Designing a minibinder for the subA carrier domain

How can a small protein cover exposed hydrophobic side chains while satisfying the polar and acidic groups around them? That is the problem posed by this site on the carrier domain of non-reducing polyketide synthase subA from Metarhizium robertsii. All structures and binding effects here come from prediction, not measurement.

Target sequence: EITEGAGSALFNLLSNHLNYPKGLSPDTPLGALGLDSLVAIQLQSDIEQMFGKNSQLMDINESSTFSTLFHTIFPQQ

Starting binder: MSREERIERARELVDELYRLAPEEKLVRALYRHFHEDPEPLSIGGRLYSDAESDRVISDLERKIREARARQ

Computed backbone of the complex, before any changes:
Amino acid sequence: EITEGAGSALFNLLSNHLNYPKGLSPDTPLGALGLDSLVAIQLQSDIEQMFGKNSQLMDINESSTFSTLFHTIFPQQ
Amino acid sequence: MSREERIERARELVDELYRLAPEEKLVRALYRHFHEDPEPLSIGGRLYSDAESDRVISDLERKIREARARQ
Repeated sequence: EITEGAGSALFNLLSNHLNYPKGLSPDTPLGALGLDSLVAIQLQSDIEQMFGKNSQLMDINESSTFSTLFHTIFPQQ
Repeated sequence: MSREERIERARELVDELYRLAPEEKLVRALYRHFHEDPEPLSIGGRLYSDAESDRVISDLERKIREARARQ
């Protein structure tokens, strides 16, 4: 039930914190969109609130991408 | 600097940032995080390294400089 809309949920969450244009490559480093350590603090909190705690979220940084975040949150691939 | 000194420094910077830009959503969230979380330089139960903590402090200092420039 969660995975059907999981990509859309993550996209919407990223769009709340960053200017994330629709159709952008999922491998674009989020640092290029303005992610820094401060945004990362808020983003990590929101991901945990929406998708639950995940110890692998501890290293969100400028090199993170939509793809790496998605697979960290939903490792069933 | 000790871990406790880094937390205190970050809180001081967040207080100043909140004074300069209290209407910004991120600034309000940072203020809440650094004053309500007993371990604000951690994630998922893992403490930030000194380097990670210093990066947060550096980014706070930069954001303060940007906010002052808009005044």

Each round alters the reference, meaning the best design so far, beginning with this 71-residue binder.

Round 1. L30A/L60W changes two binder leucines: L30 in helix 2 touches target L38 and I41, and L60 in helix 3 touches target L38. Checked in silico, this looks like a severe binder downgrade. No reliable pose emerges. Removing bulk on one side while adding it on the other plausibly spoils the fit around target L38.

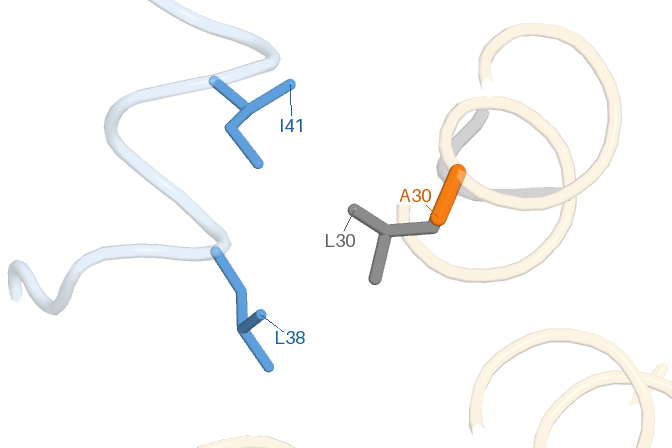
L30A near target L38 and I41, overlaid on the earlier pose, with the old side chain gray, the new one orange and target residues blue. Only one of the repeated predictions is pictured each time, with dashes for its possible hydrogen bonds; the description keeps to bonds found in a majority of the models.

Round 2. I43Q/K63Y replaces a loop isoleucine lying against target Q44 and M58, and a helix 3 lysine touching target L38. The variant is predicted to bind more strongly, and becomes the reference. Binder Q43 still touches target Q44 and hydrogen-bonds to the backbone of target I60. Binder Y63 rests on target D36 and L38 and hydrogen-bonds to that aspartate. Both add polar anchors, so either could be responsible.

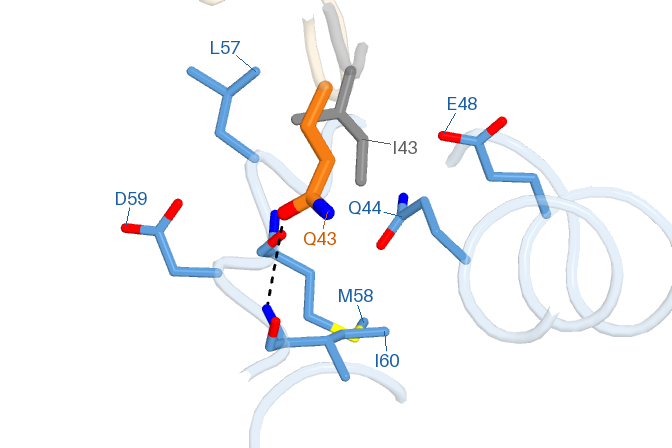
I43Q with target Q44, E48 and L57 through I60.

Round 3. Y31F/H33R alters helix 2, where Y31 has no lasting target contact and H33 touches target I41. Predicted affinity is roughly preserved, and the reference stays. Binder R33 also reaches target I41, presumably through its aliphatic stem, while F31 remains uninvolved. Gains and losses elsewhere may cancel.

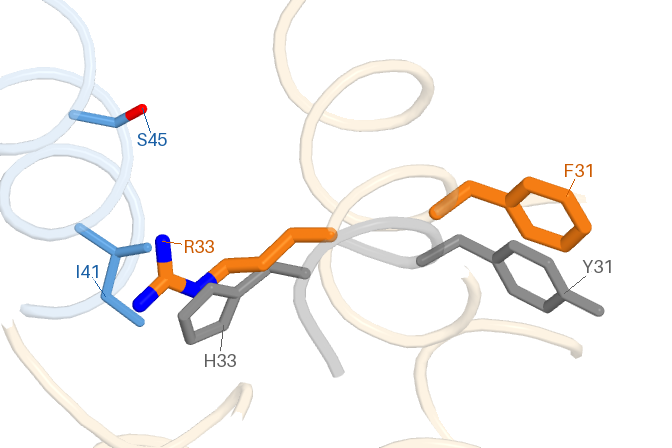
Y31F/H33R with target I41 and S45.

Round 4. H33W/L60V changes the binder's contacts with target I41 and L38, respectively. Were the binder to take this on, the expected result would be a major loss of binding. The model cannot place it confidently. Tryptophan may crowd the interface, or valine may fall short of target L38.

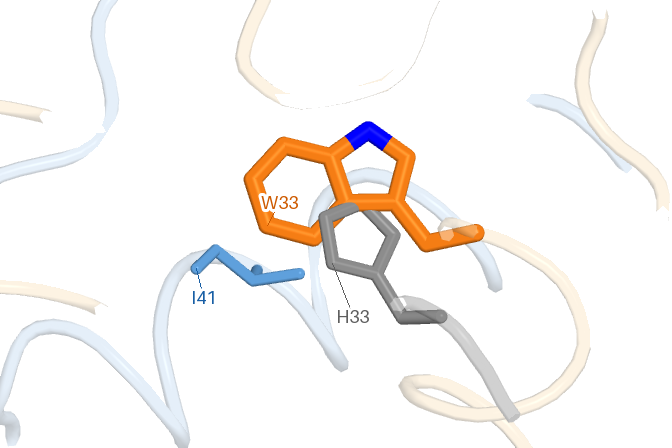
H33W beside target I41.

Round 5. D37P/Y48V changes two loop residues: D37 has no stable target contact, and Y48 only grazes target I41. If these substitutions are made, binding is expected to be much poorer. Neither new residue holds a contact, which explains little. Proline or the beta-branched valine may distort the loop.

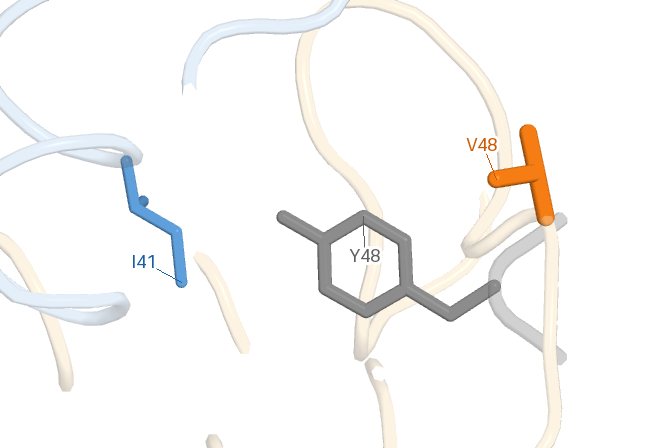
Y48V near target I41.

Round 6. A29L/R55D replaces an alanine brushing target Q42 and an arginine brushing target S37. In silico, this looks like a wash, and is not kept. Binder L29 sits more fully against target Q42, while D55 stays marginal. The extra contact may be worth little, or be offset by the new negative charge.

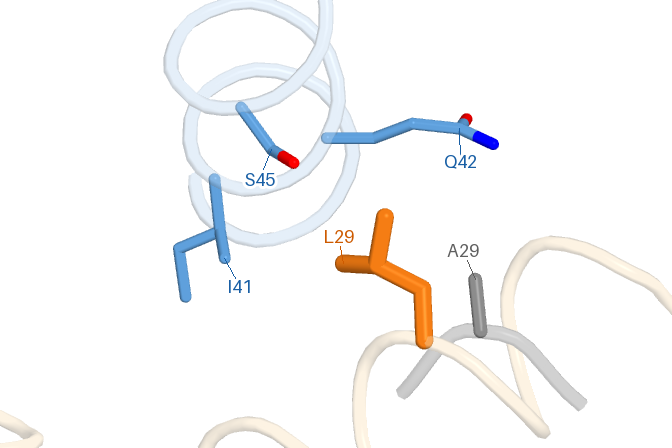
A29L with target I41, Q42 and S45.

Round 7. F34Y/V56P changes F34, against target I41, and V56, lightly touching target S37 and L38. The variant is predicted to bind far less strongly. Binder Y34 keeps its contact and P56 meets target S37, but the pose shifts. Binder Q43 loses its contacts, and binder R46 its salt bridge to target D59. Proline may bend helix 3.

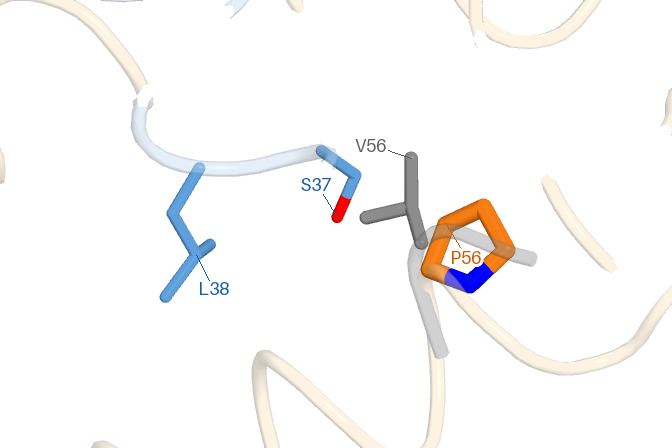
V56P with target S37 and L38.

Round 8. R46S/D59M removes that salt bridge along with binder D59, which touches target L38 and hydrogen-bonds to the side chain and backbone of target S37, despite lying near acidic target D36. Predicted affinity falls steeply. No dependable pose remains. The lost polar anchors apparently outweigh any relief of charge repulsion.

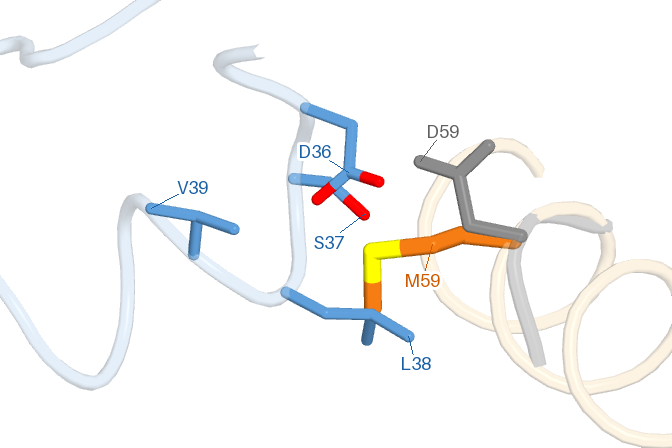
D59M overlaid on the earlier pose, with target D36 through V39.

Round 9. Q43L/V56S replaces the glutamine bonded to the backbone of target I60 and the valine skimming target S37 and L38. With these, the expected result would be a loss of binding. Binder L43 touches target A40, I41, Q44 and I60, but its side chain cannot hydrogen-bond. Binder S56 bonds to target S37, while binder D59 stops doing so. The added contacts seem a poor trade for the original hydrogen bonds.

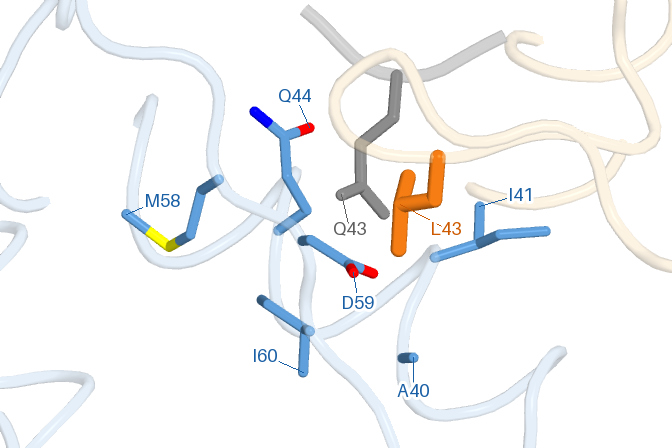
Q43L with target A40, I41, Q44 and M58 through I60.

Round 10. D37N/Y48L changes the loop aspartate that lacks a stable contact and the tyrosine grazing target I41. Binding is expected to be better, and this becomes the reference. Binder N37 makes no lasting contact and L48 stays peripheral. Elsewhere, binder G44 gains a backbone hydrogen bond to target Q44 and binder L30 reaches target Q42, while binder F34 leaves target I41. The benefit seems indirect, perhaps a resettled loop, and neither substitution can take sole credit.

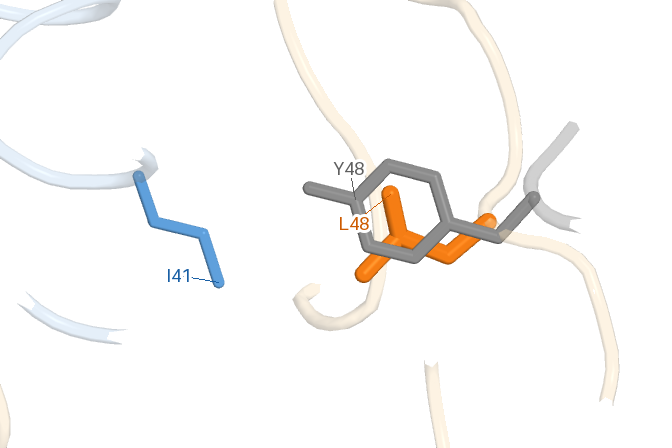
Y48L near target I41.

Round 11. L60P/R62Q alters helix 3, where L60 touches target L38 and R62 forms a salt bridge with target D36. Computationally, this looks like a large downgrade. No convincing pose is found. Proline probably disrupts the helix, and glutamine cannot supply the missing charge.

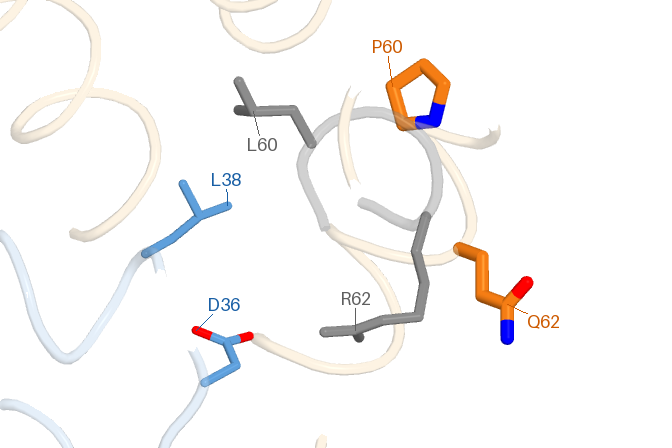
L60P/R62Q overlaid on the earlier pose, with target D36 and L38.

Round 12. Q43L/Y63H replaces Q43, now touching target Q44, M58 and I60, and Y63, covering target D36 and L38. The variant is predicted to bind less strongly. Binder H63 retains the hydrogen bond to target D36 with less packing. Binder L43 touches target I41 and Q44, but the hydrogen bonds from binder positions 43 and 44 disappear. As in round 9, leucine seems a poor stand-in for glutamine.

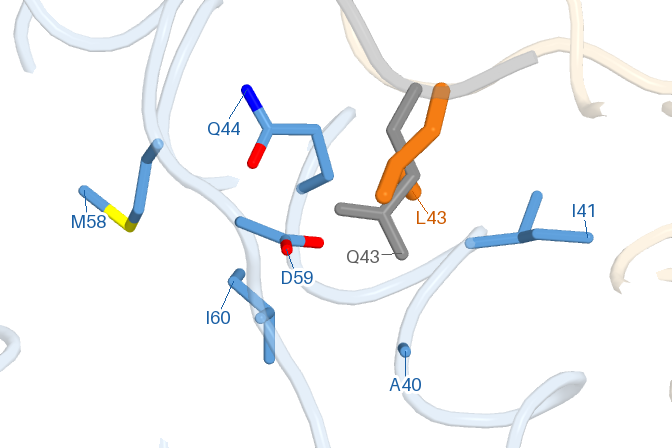
Q43L with target A40, I41, Q44, M58, D59 and I60.

Round 13. V56I/Y63R changes a valine skimming target S37, L38 and I41, and the tyrosine bonded to target D36. Modelled affinity drops sharply. The binder docks differently: its I56 meets target L38 and Q42, and its R63 hydrogen-bonds to target Q44, S45 and the backbone of I41. These new bonds apparently cannot make up for the original arrangement.

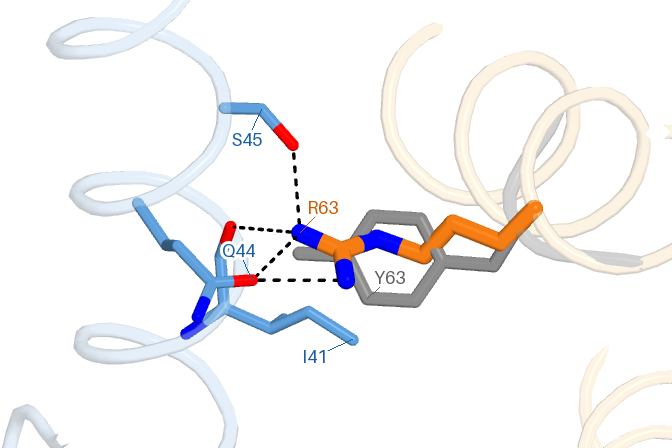
Y63R with target I41, Q44 and S45, the old binder overlaid on the new pose.

Round 14. A29D/Y63D puts acids in place of A29, against target Q42, and Y63, against target D36 and L38. The expected result would be a heavy loss of binding. The pose becomes uncertain. Binder D63 would face another aspartate and leave target L38 less covered, while binder D29 may be costly to desolvate.

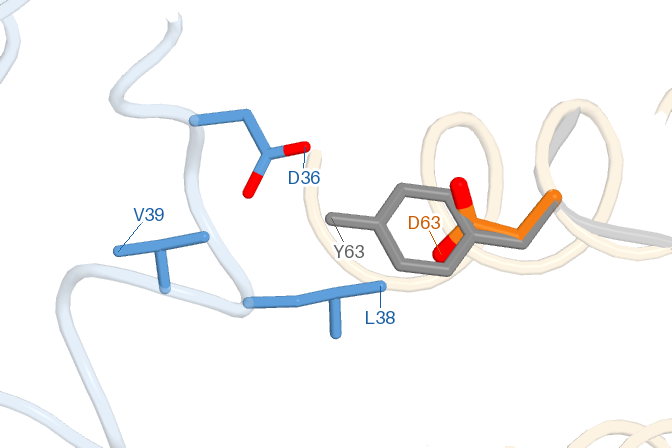
Y63D overlaid on the earlier pose, with target D36, L38 and V39.

Round 15. R55V/Y63F replaces R55, now salt-bridged to target E62, and Y63, hydrogen-bonded to target D36. Binding is expected to be far poorer. Binder F63 keeps the ring contacts without the hydrogen bond, V55 merely brushes target S37, and binder G44 loses its bond. Polar pairing seems important, though round 6 tolerated replacing R55 before its salt bridge had formed.

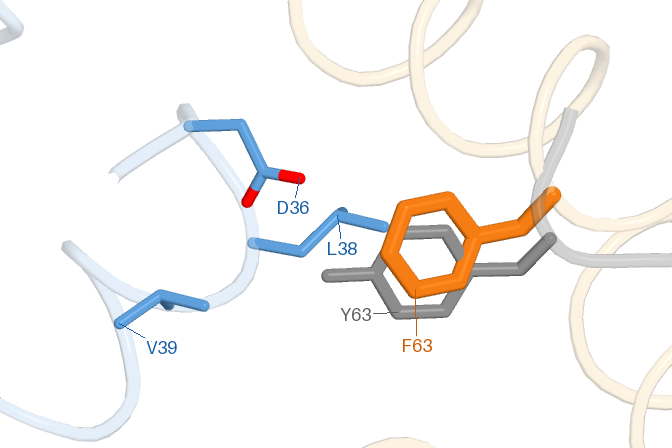
Y63F with target D36, L38 and V39.

Round 16. Q43W/R46H changes the loop residues that hydrogen-bond to the backbone of target I60 and M58, respectively; R46 also pairs with target D59. In silico, this looks like a steep downgrade. Binder W43 touches only target I41, H46 holds no contact, and G44 loses its bond. The loop appears to have lost its polar attachment.

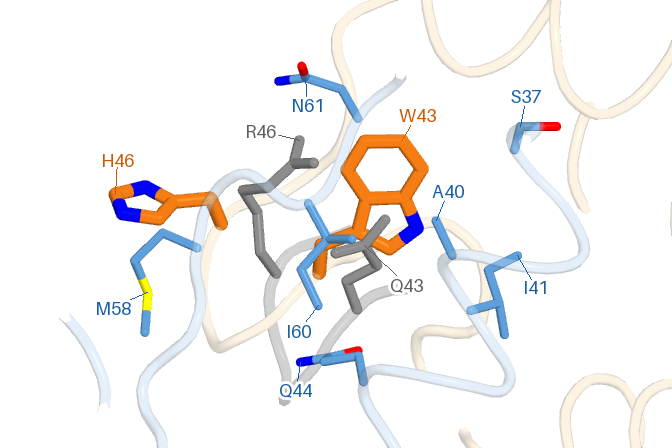
Q43W/R46H with target S37, A40, I41, Q44, M58, I60 and N61.

Round 17. R46A/Y63F removes the arginine holding target M58 and D59, and the hydroxyl bonded to target D36. The variant is predicted to bind much less strongly. No trustworthy pose results, plausibly because both ends of the interface lose an anchor.

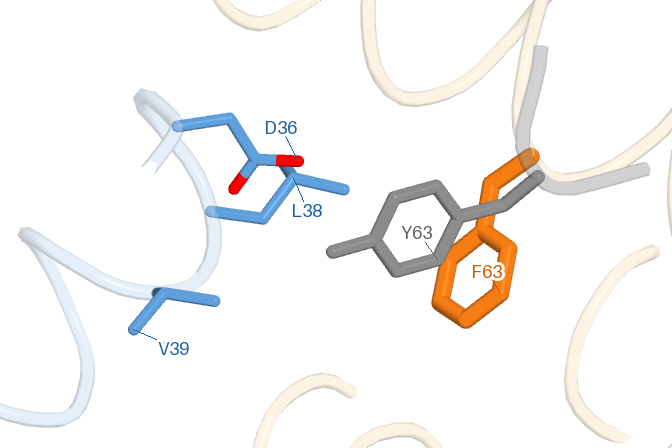
Y63F near target D36, L38 and V39.

The best design comes from round 10 and carries D37N/I43Q/Y48L/K63Y. It has a confidently modelled interface and is predicted to bind far better than the start.

Final binder: MSREERIERARELVDELYRLAPEEKLVRALYRHFHENPEPLSQGGRLLSDAESDRVISDLERYIREARARQ

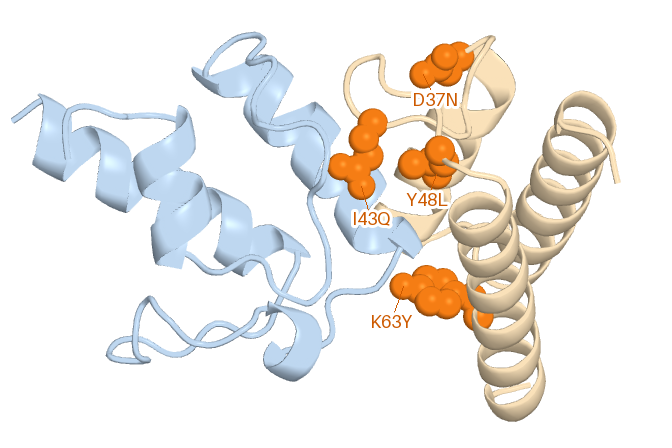
The final complex, with the target pale blue, the binder pale orange and the changed side chains as orange spheres.

The predictions favor a hydrophobic center held between polar anchors, though paired substitutions leave individual contributions uncertain. Binder L30 and L60 cover target L38, and binder H33 lies against target I41. At one edge, binder D59 hydrogen-bonds to target S37, while target D36 takes a cation at binder position 62 and an aromatic hydrogen-bond donor, preferably tyrosine, at 63. At the other, glutamine at binder position 43 and arginine at 46 engage target M58 through I60, and binder G44 bonds to target Q44. Binder R55 adds a salt bridge to target E62, and asparagine at 37 with leucine at 48 seems to help indirectly.

The predictions disfavor proline in helix 3, resizing the central leucines, an acid at position 63, and trading polar anchors for nonpolar side chains, even when contacts increase.